# Designing a nanobody against thioredoxin

The target is thioredoxin from Paenibacillus mucilaginosus, a small protein of a family known for thiol–disulfide exchange. The site is a patch of loops and adjoining helix.

Target sequence: MAVQVLTDKTYEQFVASEKLVLVEFWARWCSYCKLMEPILAELSEEYRNRVTIATVDVETETETAERLNVQGLPTLLLYRNGRLLGQVNGFVPKETLTAELLDKALQL

Starting nanobody: DVQLQASGGGSVQAGGSLRLSCVASQNLGSDSAVGWYRQVPGSQRERVALIYDDKIEYAGSVEGRFTISRDNAKNSIYLQMNNLKPEDSAVYYCRAHRGYMYWGQGTQVTVSS

Structure prediction before any mutation:
Amino acid sequence: MAVQVLTDKTYEQFVASEKLVLVEFWARWCSYCKLMEPILAELSEEYRNRVTIATVDVETETETAERLNVQGLPTLLLYRNGRLLGQVNGFVPKETLTAELLDKALQL
Amino acid sequence: DVQLQASGGGSVQAGGSLRLSCVASQNLGSDSAVGWYRQVPGSQRERVALIYDDKIEYAGSVEGRFTISRDNAKNSIYLQMNNLKPEDSAVYYCRAHRGYMYWGQGTQVTVSS
């Protein structure tokens, strides 16, 4: 499944309806977000049908970013059926995302 | 932790000018993304101007009238606003991003016709 783009109007229902979703908050002026982009594209393919990868542009989706108090970019949130399981603040290598977050969530 | 202090707002007649300043409590680094945003009560905060990656961007409604600049030696970000219009009335906020987003408190700009 390709990386999903969420909006202020779709965020809550999408996250609540997904079995497991990793959401990245980003902006075009965020240099570390540019480094995260290829990593998320790889994960969307590797975890297809197991974890949905989604993004929120904080420049256009200001209500969601404010409500969730997103203070740094990139910020990644992992949800199971709408419940927050984990959070990563700032850039991390792909191996950290897989080993510390995604693979742990899937073994539940 | 970085503190941002915006100032320079005030009341002005349409066609006038104002210069906003935003001073950071510590060096922001030349690689930081910096900008000005504005908000009218009841509306979402909107981008006015940004500096990032050696680029400058403006909202279409202010292009040609507003100029953003920065002075890293003074830890300062500026917005020169010329040919002001009543629709430019808003609270103006500066923001800096270097991993974390830091927001200034805001400064009121009121443009009367």
């Amino acid at each position: 499944m390709a990386v999903q783009v969420l909006t202020d109007k779709t965020y809550e229902q999408f996250v609540a309806s997904e079995k497991l979703v990793l959401v990245e908050f980003w902006a075009r002026w965020c240099s570390y977000c540019k480094l995260m982009e290829p990593i998320l594209a790889e994960l969307s393919e590797e975890y297809r049908n197991r974890v949905t990868i989604a993004t929120v542009d904080v420049e256009t989706e200001t209500e969601t970013a404010e409500r969730l108090n997103v203070q740094g970019l990139p910020t990644l949130l992992l949800y199971r059926n709408g419940r927050l399981l984990g959070q990563v603040n700032g850039f991390v290598p792909k191996e950290t995302l897989t080993a510390e977050l995604l693979d742990k969530a899937l073994q539940l | 932790d970085v503190q941002l202090q915006a100032s320079g707002g005030g009341s002005v007649q349409a066609g006038g000018s104002l210069r906003l300043s935003c001073v950071a409590s510590q060096n922001l680094g030349s690689d930081s993304a910096v900008g000005w945003y504005r908000q009218v009560p009841g509306s979402q905060r909107e981008r006015v101007a940004l500096i990032y990656d050696d680029k400058i961007e403006y909202a279409g409604s202010v292009e040609g009238r507003f100029t953003i600049s920065r002075d890293n030696a003074k830890n300062s970000i500026y917005l020169q606003m010329n040919n002001l219009k009543p629709e430019d009335s808003a609270v103006y906020y500066c923001r800096a991003h270097r991993g974390y987003m830091y927001w200034g408190q805001g400064t009121q700009v009121t443009v009367s016709s």

The site includes target loop residues R28, W29, C30, E59, V70 to L73, G90 and F91, and helical residues S31, Y32, K34 and L35. Numbering is sequential along each chain, not by an antibody scheme. All structures and binding effects here are computed, not measured.

Each round mutates the reference, the best nanobody so far. Mutated positions always belong to the binder.

## Around target W29 and Q71

Problem 1. With L to D at position 50, Y to W at 52 and R to M at 95, is predicted binding stronger or weaker?

Solution. Much weaker. In the reference, binder Y52 in CDR2 lies against target R28 and W29, L50 grazes both, and R95 in CDR3 touches target W29 and pairs with target E59. The mutant cannot be placed reliably, and no single mutation can be blamed.

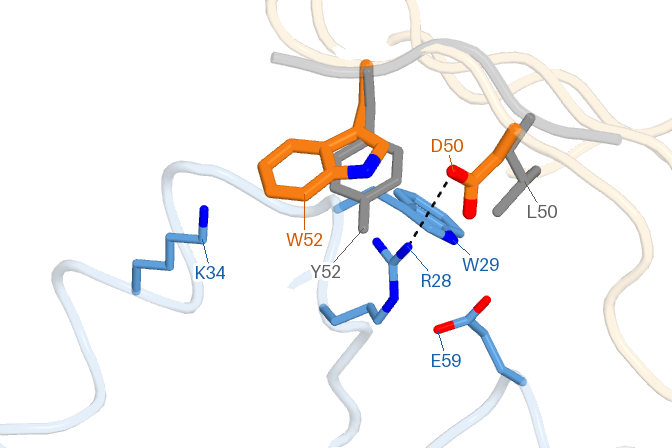
Y to W at 52 and L to D at 50 near target R28, W29, K34 and E59, with old side chains gray, new ones orange and target residues blue. In every panel, a dashed line is a polar contact in that particular model; some don't hold up in repeat predictions, and the text doesn't count them.

Problem 2. In which direction does Y to S at position 100 push predicted binding?

Solution. Downward. This CDR3 tyrosine rests on target Q71. Serine may be too small to replace it, though the mutant's placement is uncertain.

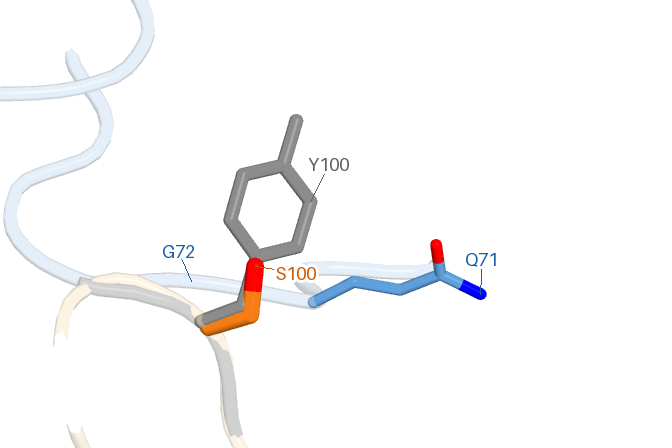
Y to S at 100, with target Q71 and G72.

Problem 3. Rate Y to W at position 52, D to N at 53 and Y to R at 100: helps, hurts or neutral?

Solution. The set hurts badly in the prediction, leaving no trustworthy arrangement. It alters two packing tyrosines and removes the charge that pairs binder D53 with target K34.

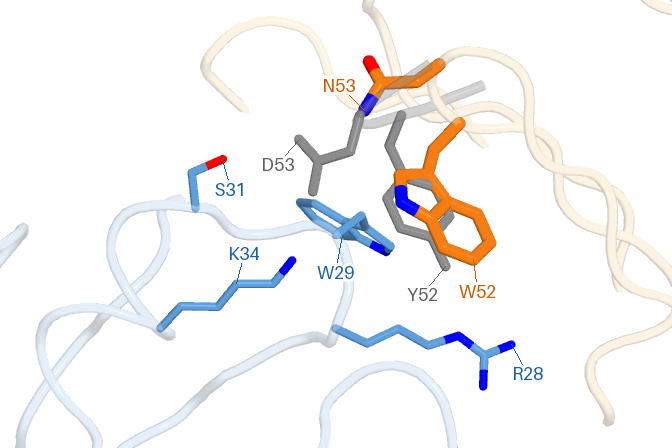
Y to W at 52 and D to N at 53, with target R28, W29, S31 and K34.

Problem 4. Does R to W at position 95 give a stronger or weaker predicted binder?

Solution. Stronger, and this becomes the reference. Tryptophan keeps the contact with target W29 but gives up the salt bridge to target E59. Binder Y37 loses its hydrogen bond to that glutamate and Y100 leaves target Q71, while binder D31 gains a backbone hydrogen bond to target S31. Packing two broad rings together plausibly outweighs the losses.

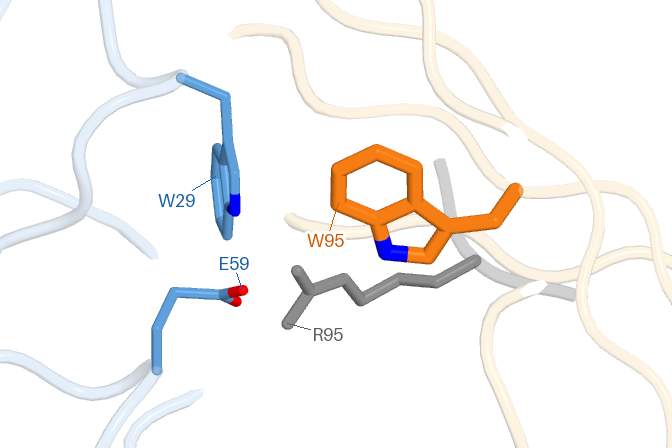
R to W at 95, with target W29 and E59.

Problem 5. Which way does Y to V at position 52 move predicted binding?

Solution. Sharply downward, with no dependable model of the complex. Short, branched valine probably cannot cover target R28 and W29 as the tyrosine ring does.

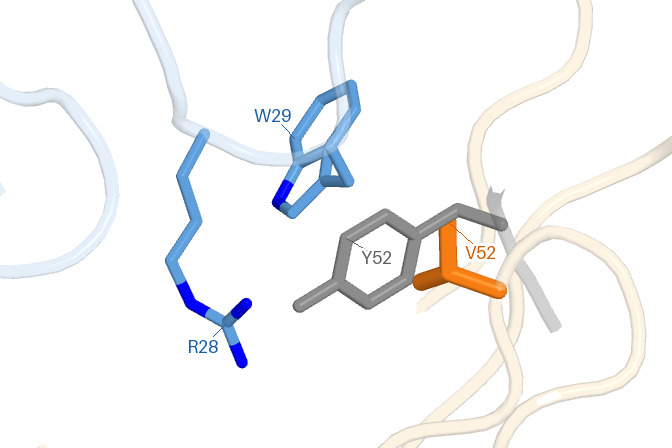
Y to V at 52, with target R28 and W29.

Problem 6. Do D to T at position 53, G to H at 99 and M to L at 101 help, hurt or do neither?

Solution. They are predicted to hurt greatly. Binder D53 pairs with target K34, while G99 and M101 form backbone hydrogen bonds with target L73 and Q71, respectively. The mutant's position is too uncertain to show which contacts survive.

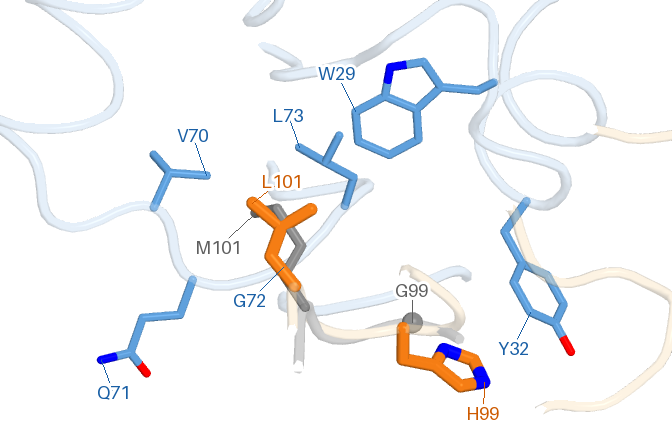
M to L at 101 and G to H at 99, with target W29, Y32 and V70 to L73.

## The target helix and neighboring loops

Problem 7. With D to L at position 31, would you expect stronger or weaker binding?

Solution. Stronger, by prediction, so the mutation is kept. This CDR1 position trades a backbone hydrogen bond to target S31 for packing on target S31 and Y32, and binder D53 gains a hydrogen bond to that serine. A nonpolar side chain likely suits the target's aromatic ring better than a charge does.

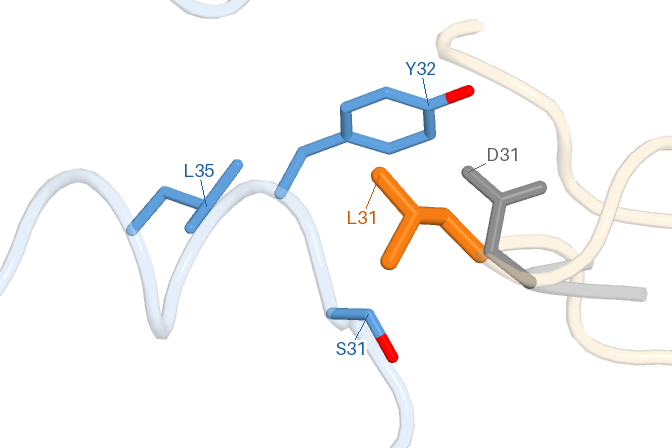
D to L at 31, with target S31, Y32 and L35.

Problem 8. Where do L to D at position 31, G to R at 99 and Y to R at 100 send predicted binding?

Solution. Downward. Binder D31 returns to its backbone bond, giving up the packing. R99 preserves the backbone bond to target L73, but R100 only brushes target Q71 and G72. Undoing round 7 probably contributes.

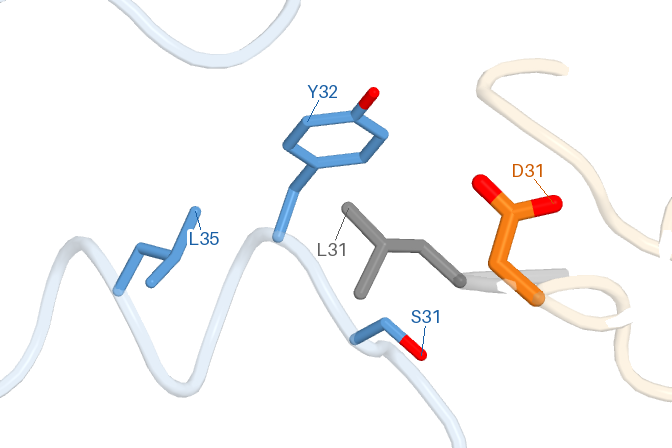
L to D at 31, with target S31, Y32 and L35.

Problem 9. Rate D to T at position 53, E to M at 57 and Y to S at 100: helpful, harmful or neutral?

Solution. Very harmful in the prediction, with no reliable placement. The set removes the CDR2 acids that pair with target K34 and R28, plus the ring on target Q71. Their separate costs are unknown.

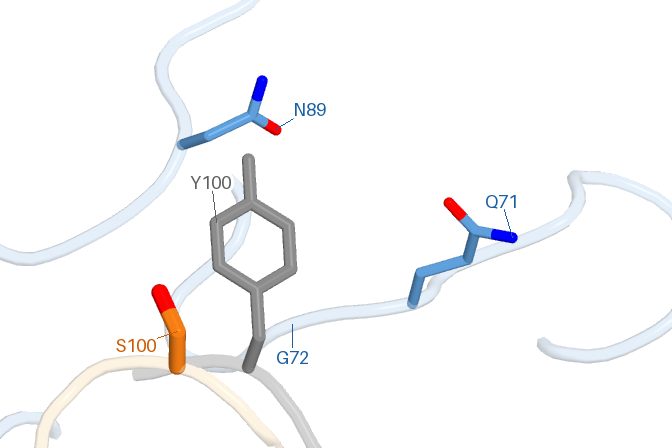
Y to S at 100, with target Q71, G72 and N89.

Problem 10. Do G to E at position 99, Y to R at 100 and M to F at 101 strengthen or weaken predicted binding?

Solution. They strengthen it, and all three enter the reference. Binder E99 keeps the backbone bond to target L73, adds packing on target Y32 and G90, and hydrogen-bonds to the backbone of target F91. F101 retains methionine's contacts with target W29 and Q71 and also reaches G72 and L73, while R100 makes little contact. Binder S32 takes over from L31 against target S31. Broader coverage by CDR3 may explain the gain, but no mutation is isolated.

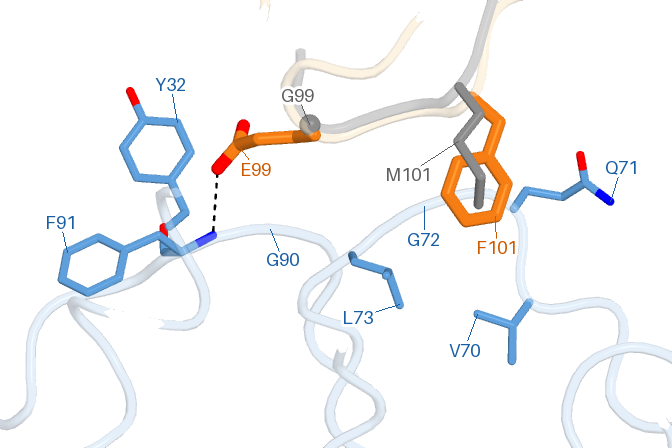
M to F at 101 and G to E at 99, with target Y32, V70 to L73, G90 and F91.

Problem 11. In which direction does S to A at position 32 shift predicted binding?

Solution. Nowhere much, so the reference stands. Alanine loses serine's hydrogen bond to the target W29 backbone and its contact with target S31. Binder L31 and D53 re-engage that serine, perhaps compensating.

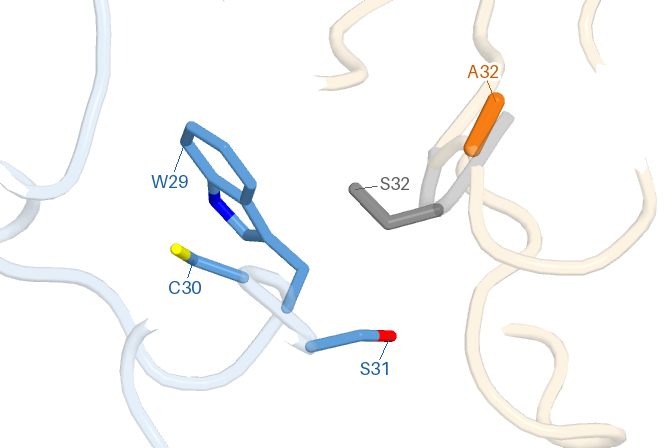
S to A at 32, with target W29, C30 and S31.

## CDR2, CDR3 and their surroundings

Problem 12. Does K to T at position 55 help, hurt or do neither?

Solution. It is predicted to be about neutral and is not kept. Neither side chain at this CDR2 position holds a lasting contact with the target.

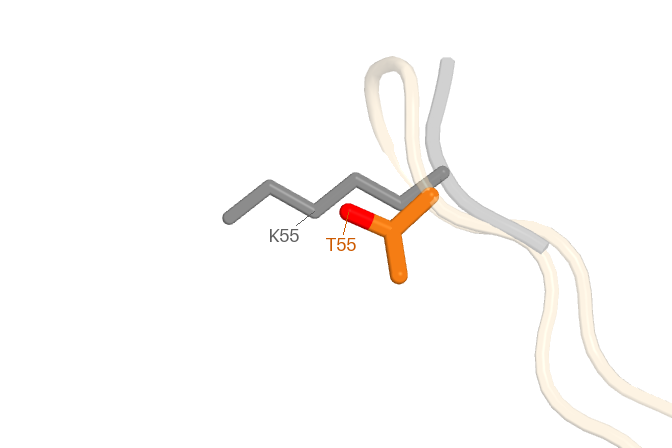
K to T at 55, with no target residue near enough to draw.

Problem 13. With E to W at position 57, W to M at 95 and E to K at 99, is the predicted binder stronger or weaker?

Solution. Far weaker. The set removes the acid facing target R28 and a ring on target W29, and reverses the charge beside target Y32 and F91. Any of these could matter, since the modelled complex is unreliable.

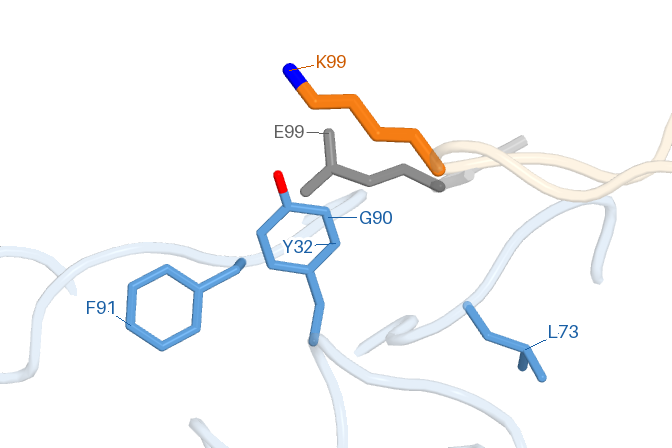
E to K at 99, with target Y32, L73, G90 and F91.

Problem 14. Which way do S to Y at position 32, Y to L at 52 and W to L at 95 push predicted binding?

Solution. Steeply downward. Both leucines still touch target W29, but L52 loses target R28 and the new tyrosine finds no stable partner. The nanobody shifts, gaining contacts through framework Y37 but breaking the salt bridge to target K34 and binder H97's bond to the target L73 backbone. Merely touching the tryptophan seems insufficient.

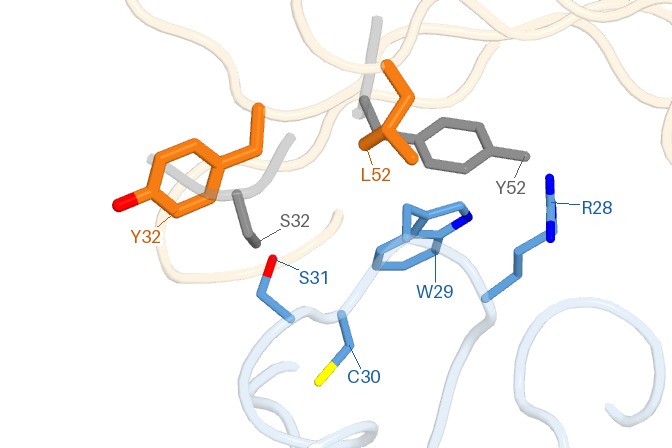
Y to L at 52 and S to Y at 32, with target R28, W29, C30 and S31.

Problem 15. Rate R to Y at position 98: helps, hurts or neutral?

Solution. Roughly neutral in the prediction, and the reference stays. Arginine only skims target Y32 and L73, and tyrosine makes no consistent contact. Binder L31 replaces S32 against the target helix, apparently an even trade.

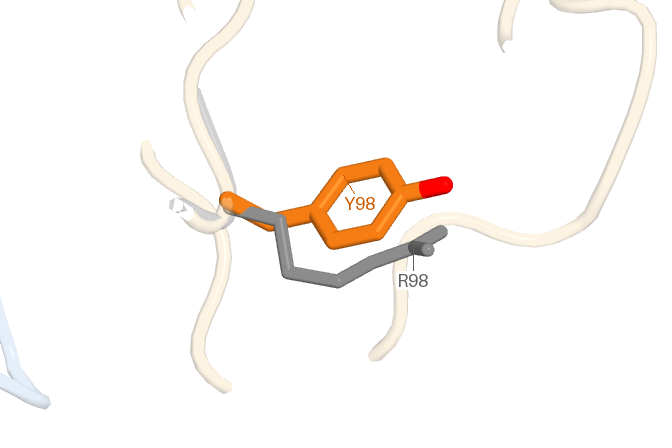
R to Y at 98, with no target residue within drawing range.

Problem 16. Does E to D at position 99 make predicted binding stronger or weaker?

Solution. Neither; it is comparable, so glutamate stays. The shorter acid keeps target Y32 and the backbone bond to target L73. It no longer reaches target G90 or F91, suggesting those contacts add little.

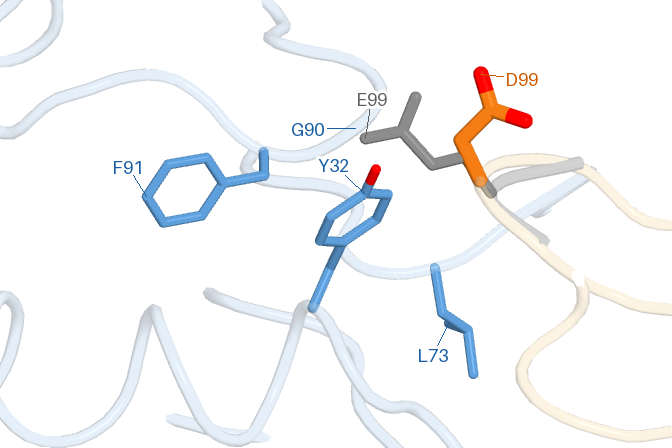
E to D at 99, with target Y32, L73, G90 and F91.

Problem 17. In which direction does Y to E at position 52 move predicted binding?

Solution. Far downward. Glutamate still touches target W29 and bonds to target S31 and K34, but loses target R28. Binder D53 also loses its salt bridge to the lysine, so the new ion pair only replaces an old one. As with valine, the missing ring probably matters.

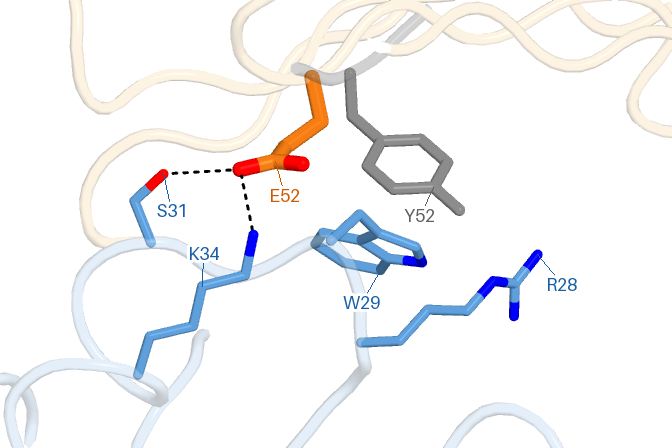
Y to E at 52, with target R28, W29, S31 and K34.

## Around target S31 and K34

Problem 18. Do L to Y at position 31, S to A at 32 and R to V at 98 help, hurt or do neither?

Solution. They are predicted to help and form the new reference. Where leucine had drifted out of contact, binder Y31 packs on target S31 and Y32 and makes a backbone hydrogen bond to the serine, which binder D53 also bonds to again. A32 gives up its position's contacts, and V98 remains peripheral. Since alanine alone was neutral, tyrosine is a plausible contributor, though untested by itself.

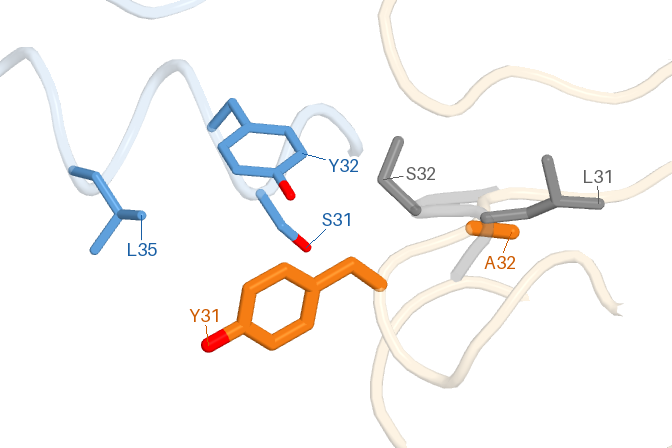
L to Y at 31 and S to A at 32, with target S31, Y32 and L35 and the old binder overlaid on the new pose.

Problem 19. With D to F at position 53, would you call the predicted binder stronger or weaker?

Solution. Weaker, so aspartate stays. Phenylalanine lies against target S31 and K34 but cannot supply the hydrogen bond or salt bridge, and binder Y31 loses target Y32. This spot appears to favor polar pairing over bulk.

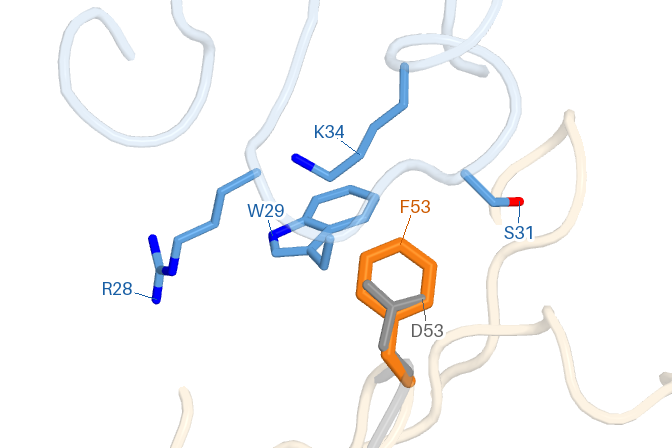
D to F at 53, with target R28, W29, S31 and K34.

## The whole interface

The best design comes from round 18 and carries the mutations of rounds 4, 7, 10 and 18, with tyrosine superseding leucine at 31. It is predicted to bind far better than the start, with a confidently modelled interface.

Final nanobody: DVQLQASGGGSVQAGGSLRLSCVASQNLGSYAAVGWYRQVPGSQRERVALIYDDKIEYAGSVEGRFTISRDNAKNSIYLQMNNLKPEDSAVYYCWAHVERFYWGQGTQVTVSS

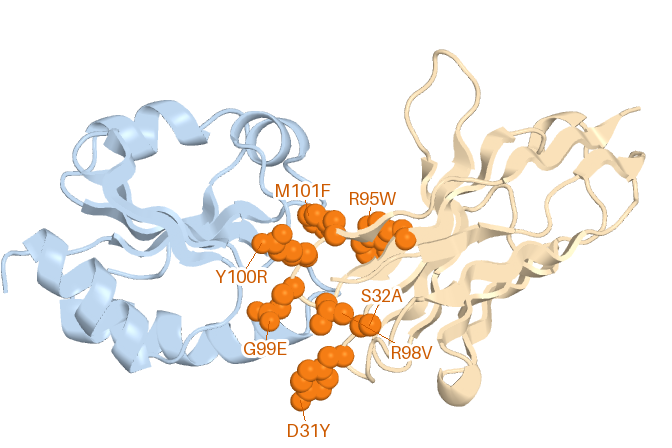
The final complex, with the target pale blue, the binder pale orange and side chains that differ from the start as orange spheres.

The predictions favor surrounding target W29 with rings: binder Y52, W95, H97 and F101, supported by A33 and L50. Single mutations back tyrosine at 52 and tryptophan at 95 most directly. They also favor an acid at binder 53 for target K34 and S31. Binder E57 pairs with target R28, though it is never changed alone.

Along target Q71 to L73, the favored designs keep backbone hydrogen bonds from binder 97, 99 and 101, and either acid serves at 99. Against target S31 and Y32, they prefer a large uncharged side chain at binder 31. Binder positions 55 and 98 tolerate the changes tried, and 32 accepts serine or alanine.

The predictions disfavor losing the ring at binder 52, replacing the acid at 53 with a hydrophobic ring, putting aspartate at 31 and, at least in the starting design, shrinking 100 to serine.